# Designing a minibinder against a bacterial isochorismatase-like domain-containing protein

Target sequence: MDQYNIRHACPEPGRCALLVIDMQRYFFSIATPILGNVLSIIEACRSKGIRIIFTRHGHRDVSEDGGMLAEWWGDQIDHGSKNWKLIEALKASDADIIIDKNRYSVFHGTGFHEILKSQKIDELIITGVMTNCCCETTARDAFVRDYRVFFVSDATATVNDELHVASLKNLAFGFAYIVSTKLLCGYLSKGDYT

Starting minibinder: SSKRDRLVALAKDLLKEAESFAEKNPEKIDEEDKKDIERARELLEKLKDPNAPKEDFEEFLDVIQDFLERHVEGMEAGIELFNEMFDELHN

Predicted structure:
Amino acid sequence: MDQYNIRHACPEPGRCALLVIDMQRYFFSIATPILGNVLSIIEACRSKGIRIIFTRHGHRDVSEDGGMLAEWWGDQIDHGSKNWKLIEALKASDADIIIDKNRYSVFHGTGFHEILKSQKIDELIITGVMTNCCCETTARDAFVRDYRVFFVSDATATVNDELHVASLKNLAFGFAYIVSTKLLCGYLSKGDYT
Amino acid sequence: SSKRDRLVALAKDLLKEAESFAEKNPEKIDEEDKKDIERARELLEKLKDPNAPKEDFEEFLDVIQDFLERHVEGMEAGIELFNEMFDELHN
């Protein structure tokens, strides 16, 4: 994984937000291997005043908002269902920003870009599921919108290592700074990293 | 403490996985499994008390771990995380 950390940058807390993508009950088994790392990153970000943004994937009316996702996957997450809810251990609250989405990219149809601009945020730390779908699509979309993207290799997950590594390779090439949880938390520990 | 609150939240997540499995697969659930889920629910209510003793967390894990290991794929990392957070809270 460190071989994909080929470019170096430090996130700047005043310009940065943490994005926790689709860590919902529907994905719990995929999420458990990274959950500890995601929790550590949330804690580090809160301690530095970095905004925490959670996303939830779901559909209110699949006949209207399902699109190709409904055709491709068949099984969809209903907005408001048990499976739609965020994993309890995240401790997401009404004080956090929570964005509901129905496409891979967090930017699609959500007003996310306008929210970030209003807060003068142009750096994103990406965590969550799935690496090669929502996370990668969002990372690529953020890059073309001129965001500096930090993609956390051991705080993103998908169904197998092959798909995960493929995403890391492509993202490292042209879209994102690939960092580990340890490296990221070291950056956020101001003065502890050289 | 925030560490304690996160551990209780993880306990809720683990119990919900066991309950979801039991709901979807009633034919695979014996009387011991039902008693384990019921006991885990009782313990989770006790854990909401900020003064709950560490022994209640230990019993919760004992009860739910056997169920999850028998029935639910992909829970090993969640169980290990519970142990790590429990140790961190009490050390």

Every structure and outcome here comes from computational prediction of the binding interface, not from measurement.

## Helix 1 and the loop before helix 4

Is mutating the binder's alanine 9 to glycine favourable for binding? Ala9, in helix 1, rests against the target's Glu88 and Ala89.

No, it is predicted to be highly unfavourable. The variant cannot be placed on the target with confidence. Glycine removes a methyl group and makes a helix more flexible, which this starting design may be unable to afford.

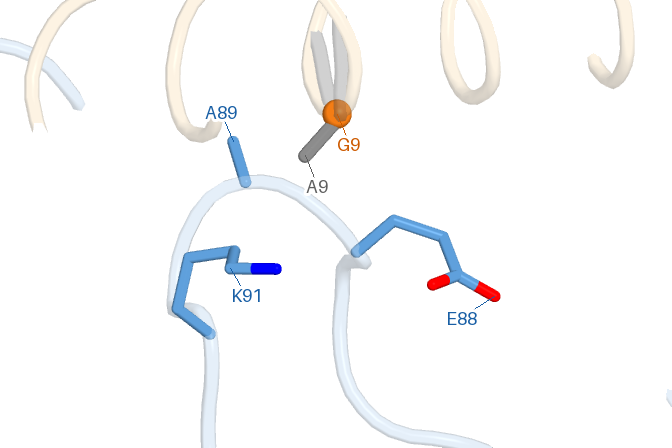
Alanine 9 to glycine, overlaid on the parent's pose near target Glu88, Ala89 and Lys91, with the old side chain gray, the new one orange and target residues blue. Each close-up shows one of several predicted models, with close polar atoms joined by dashes; the text counts only contacts that most of the models share.

Should glutamate 73 to alanine be avoided? The binder's Glu73 lies in a loop and only grazes the target's Ser29.

Yes, predicted binding drops sharply, and no reliable binding mode emerges. So faint a contact does not explain the loss.

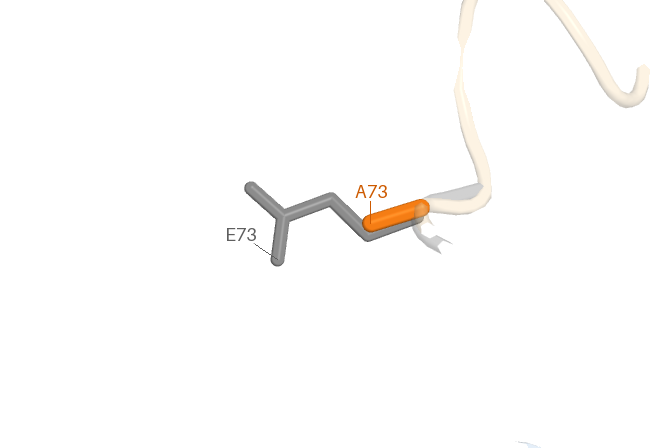
Glutamate 73 to alanine, overlaid on the parent's pose, with no target residue near enough to draw.

## Helix 2 and the charged residues of helix 1

Could aspartate 36 to glutamine weaken the interaction? Asp36, in the binder's helix 2, makes no lasting contact with the target.

That is unlikely, since it is predicted to strengthen it, and this variant becomes the parent sequence. Gln36 makes no lasting contact either, but the binder's Asp13 gains a hydrogen bond from its backbone to the target's Arg25, and the binder's Glu17 now leans on that arginine. Any benefit from removing the charge is presumably indirect.

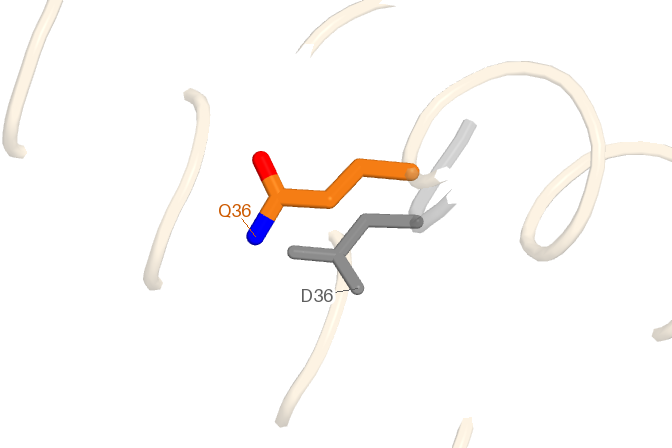
Aspartate 36 to glutamine, with no target residue near enough to draw.

Is aspartate 13 to glutamate a favourable mutation? In the parent sequence, the binder's Asp13 forms a salt bridge and a hydrogen bond with the target's Arg25. It also nestles against the target's Phe28, Ile87 and Glu88, and hydrogen-bonds to the backbone of Glu88 and Ala89.

No, the prediction is strongly unfavourable, and the complex no longer takes a dependable shape. Glutamate keeps the charge but is one carbon longer, probably too long for such closely spaced partners.

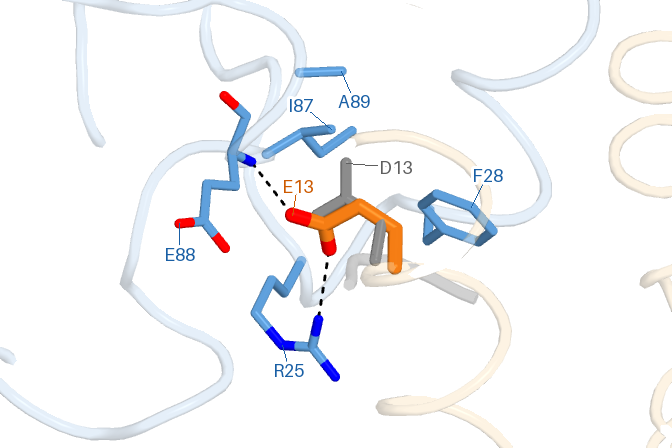
Aspartate 13 to glutamate beside target Arg25, Phe28, Ile87, Glu88 and Ala89.

Should glutamate 17 to leucine be avoided? One helical turn further along the binder, Glu17 lies against the target's Arg25 and Phe28 and forms a salt bridge with the arginine.

Yes, modelled binding falls steeply, leaving the binder's position uncertain. Leucine might suit the aromatic ring, but it cannot pair with a positive charge, so the lost salt bridge is a likely cause.

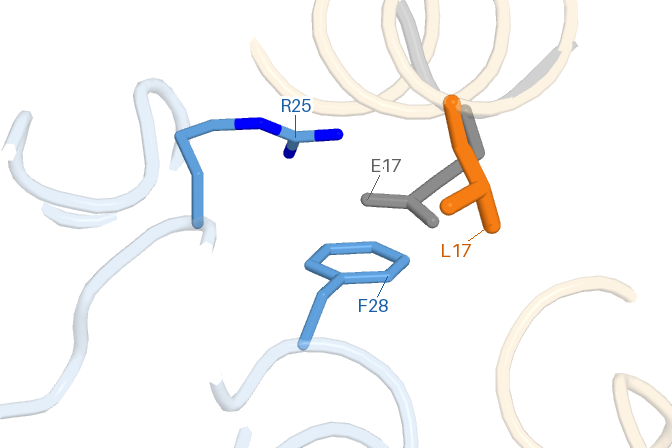
Glutamate 17 to leucine, overlaid on the parent's pose beside target Arg25 and Phe28.

Could aspartate 5 to leucine weaken the interaction? Asp5, near the start of the binder's helix 1, just brushes the target's Lys91.

Yes, it is expected to weaken it greatly, and no convincing complex forms. Losing a negative charge near the lysine may contribute, though this slight contact hardly accounts for the result.

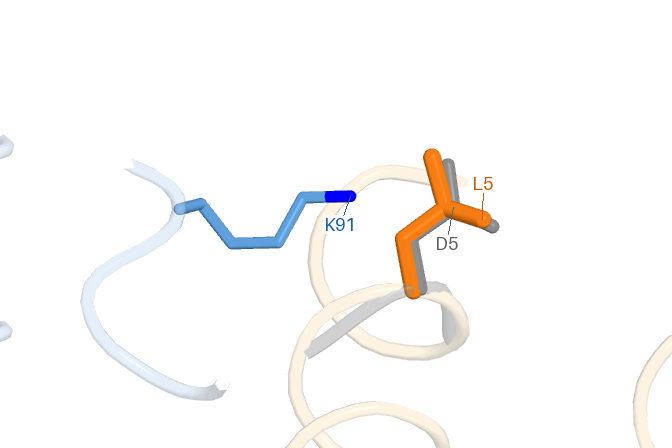
Aspartate 5 to leucine, overlaid on the parent's pose near target Lys91.

Does aspartate 33 to serine favour binding? The binder's Asp33 sits in helix 2, without a steady partner on the target.

The predicted effect is neutral, and the parent sequence stays. Ser33 finds no partner either. Together with position 36, this suggests that removing a negative charge from helix 2 is not enough in itself to help.

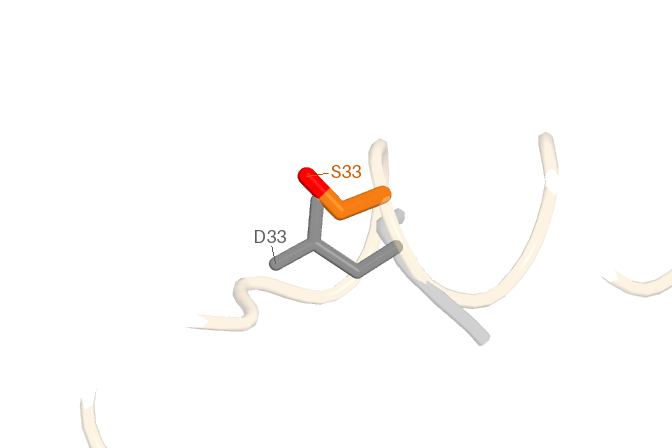
Aspartate 33 to serine, with no target residue near enough to draw.

Should lysine 16 to aspartate be avoided? The binder's Lys16, in helix 1, forms a salt bridge with the target's Glu88 while lying against the target's Arg25.

No, it boosts predicted binding greatly, and the parent sequence now carries both Gln36 and Asp16. The new aspartate stays against Arg25, adding a salt bridge and a hydrogen bond from its own backbone. Replacing repulsion between two positive charges with attraction probably outweighs the lost pairing with Glu88.

Nearby, the binder's Asp13 gives up its salt bridge to Arg25, and Glu17 keeps its bridge but lies less snugly. The binder's Arg6 gains contact with the target's Lys91.

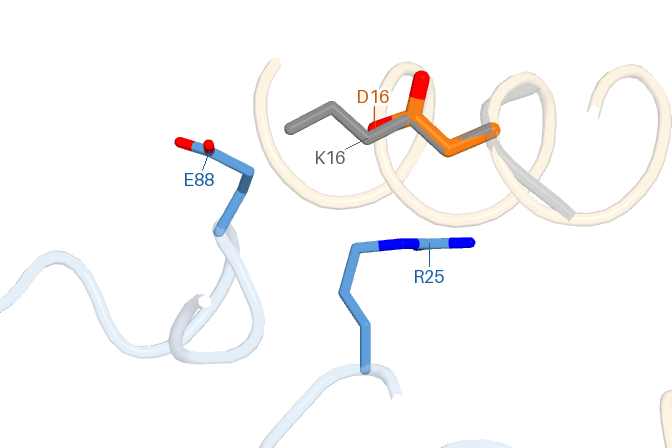
Lysine 16 to aspartate beside target Arg25 and Glu88.

## Across helices 1, 3 and 4

Could alanine 9 to glycine weaken the interaction in this new parent sequence? Here the binder's Ala9 rests on the target's Glu88.

Probably not, as computed binding stays similar, and Ala9 is retained. Gly9 only skims the target's Glu88 and Ala89. The binder's Leu10 loses contact with Ala89, while its Met85 reaches the target's Leu39. The same mutation was very damaging in the first step, so the improved interface may now be able to absorb a small loss.

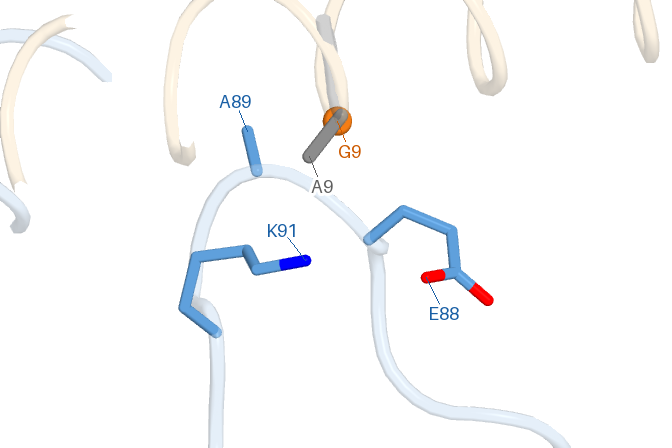
Alanine 9 to glycine near target Glu88, Ala89 and Lys91.

Is glutamate 58 to methionine a favourable change? Glu58, in the binder's helix 3, has no consistent contact with the target.

It is predicted to be neither favourable nor harmful, and is not carried forward. Met58 also stays out of contact, so its hydrophobic side chain apparently has no target surface to cover.

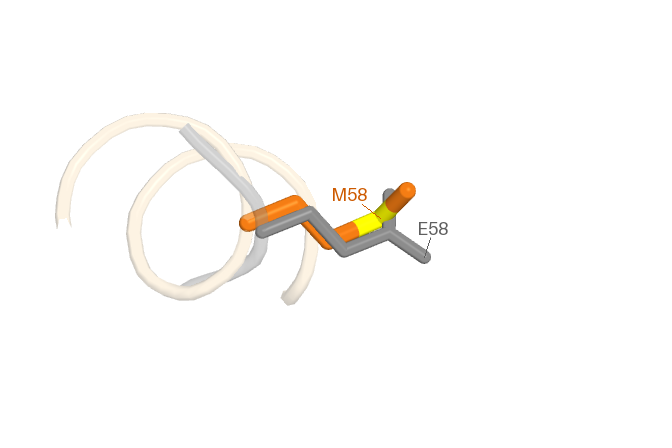
Glutamate 58 to methionine, with no target residue near enough to draw.

Should glycine 78 to alanine be avoided? Gly78, in the binder's helix 4, makes only glancing contact with the target's Thr32.

Not necessarily, since the prediction is neutral, though the parent sequence keeps glycine. The added methyl group fits against the target's Phe28 and Thr32, but the binder's Leu14 loses its contact with Phe28. The gain and the loss may cancel.

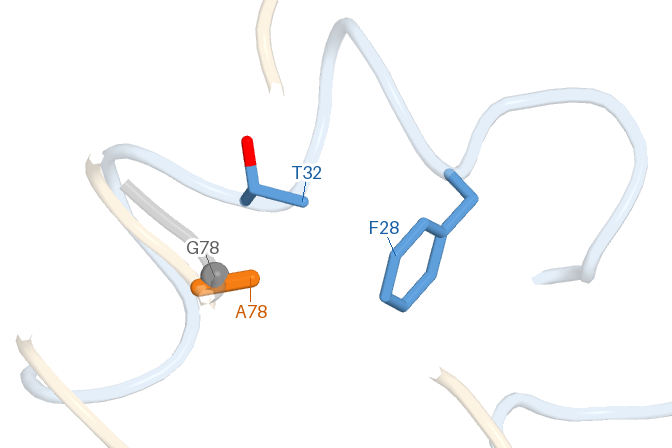
Glycine 78 to alanine beside target Phe28 and Thr32.

Could aspartate 13 to glutamate weaken the interaction with Asp16 in place? The binder's Asp13 still sits against the target's Phe28, Ile87 and Glu88, bonding to the backbone of Glu88 and Ala89.

Yes, it is predicted to weaken it severely. Glu13 forms a salt bridge with the target's Arg25 and keeps contact with Phe28 and Ile87. However, only the backbone bond to Glu88 survives, and the new carboxylate lies close to that residue's negative charge.

Elsewhere, the binder's Ala9 replaces its Leu10 against the target's Ala89, and the binder's Glu23 loses a salt bridge to the target's Lys82. The extra length seems to disturb the fit by more than the new salt bridge can repay.

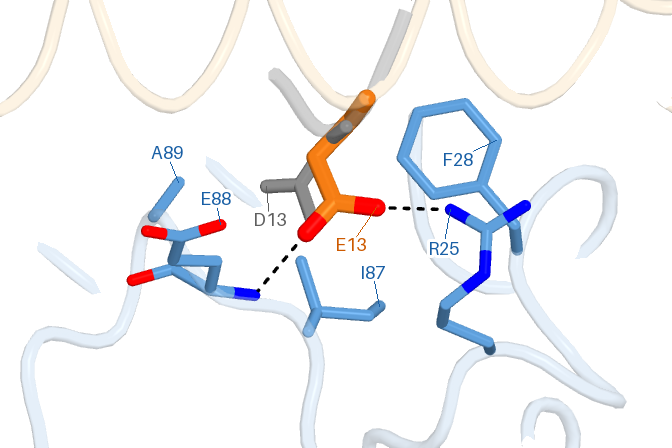
Aspartate 13 to glutamate among target Arg25, Phe28, Ile87, Glu88 and Ala89.

Is serine 20 to aspartate favourable for binding? Ser20, further along the binder's helix 1, has no regular contact with the target.

The modelled result is neutral, so serine stays. Asp20 does form a salt bridge with the target's Arg25, but the binder's Asp16 and Glu17 already pair with that arginine in the parent sequence. Another acid probably has little to add.

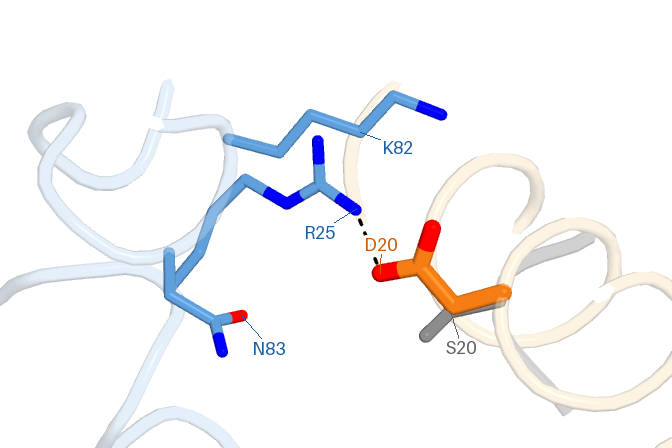
Serine 20 to aspartate near target Arg25, Lys82 and Asn83.

Should leucine 81 to isoleucine be avoided? The binder's Leu81, in helix 4, covers Leu35 and Gly36 on a target helix.

Yes, predicted binding drops. Ile81 keeps contact with Leu35 but not Gly36, and the binder's Asp16 loses its salt bridge to the target's Arg25. Isoleucine branches closer to the backbone, so it may fill the space over the glycine less well and shift the binder.

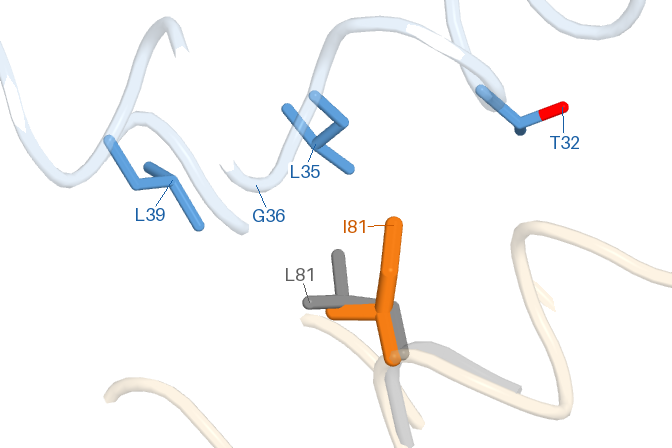
Leucine 81 to isoleucine near target Thr32, Leu35, Gly36 and Leu39.

Could aspartate 13 to asparagine weaken the interaction? The binder's Asp13 touches the target's Phe28, Ile87 and Glu88 and hydrogen-bonds to the backbone of Glu88 and Ala89.

Yes, a large predicted loss follows, with no trustworthy placement of the binder. Asparagine is about the same size, but it is uncharged and swaps a hydrogen-bond acceptor for a donor. Taken with the glutamate results, this suggests that the site needs both a short side chain and a carboxylate.

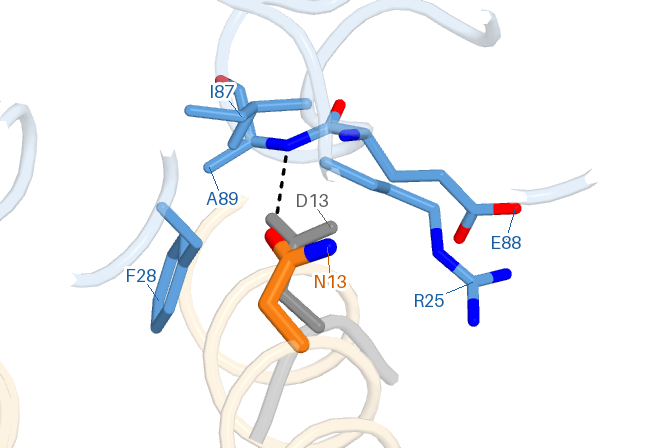
Aspartate 13 to asparagine beside target Arg25, Phe28, Ile87, Glu88 and Ala89.

## What this target wants from a binder

The best design combines aspartate 36 to glutamine with lysine 16 to aspartate. Its interface is modelled with confidence, and it is predicted to bind far better than the starting design.

Final sequence: SSKRDRLVALAKDLLDEAESFAEKNPEKIDEEDKKQIERARELLEKLKDPNAPKEDFEEFLDVIQDFLERHVEGMEAGIELFNEMFDELHN

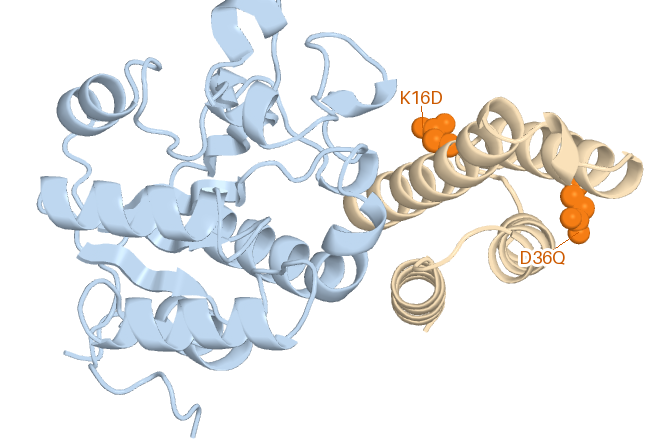
The final complex, with the target pale blue, the binder pale orange and the side chains that differ from the start shown as orange spheres.

On the binder's helix 1, the predictions favour aspartate at position 13 to bond with the target backbone at Glu88 and Ala89, and acids at positions 16 and 17 to meet the target's Arg25. On helix 4, they favour leucine at position 81 over the target's Leu35 and Gly36. Glutamine is preferred to aspartate at binder position 36, although it makes no steady contact.

Other contacts appear in the model but were never tested by mutation. The binder's Arg6, Leu10 and Lys12 meet the target around Glu88 to Lys91, and its Glu23 pairs with the target's Lys82. The binder's Leu14, Gly74, Met75 and Ala77 line the target helix from Phe28 to Pro33.

The predictions argue against glutamate or asparagine at binder position 13, lysine at 16, leucine at 17 and isoleucine at 81. They also favour keeping Asp5 and Glu73, whose replacement was costly in earlier parent sequences despite their faint contacts, and Ala9, where glycine was at best neutral. Adding a contact, as at positions 20 and 78, does not by itself improve predicted binding.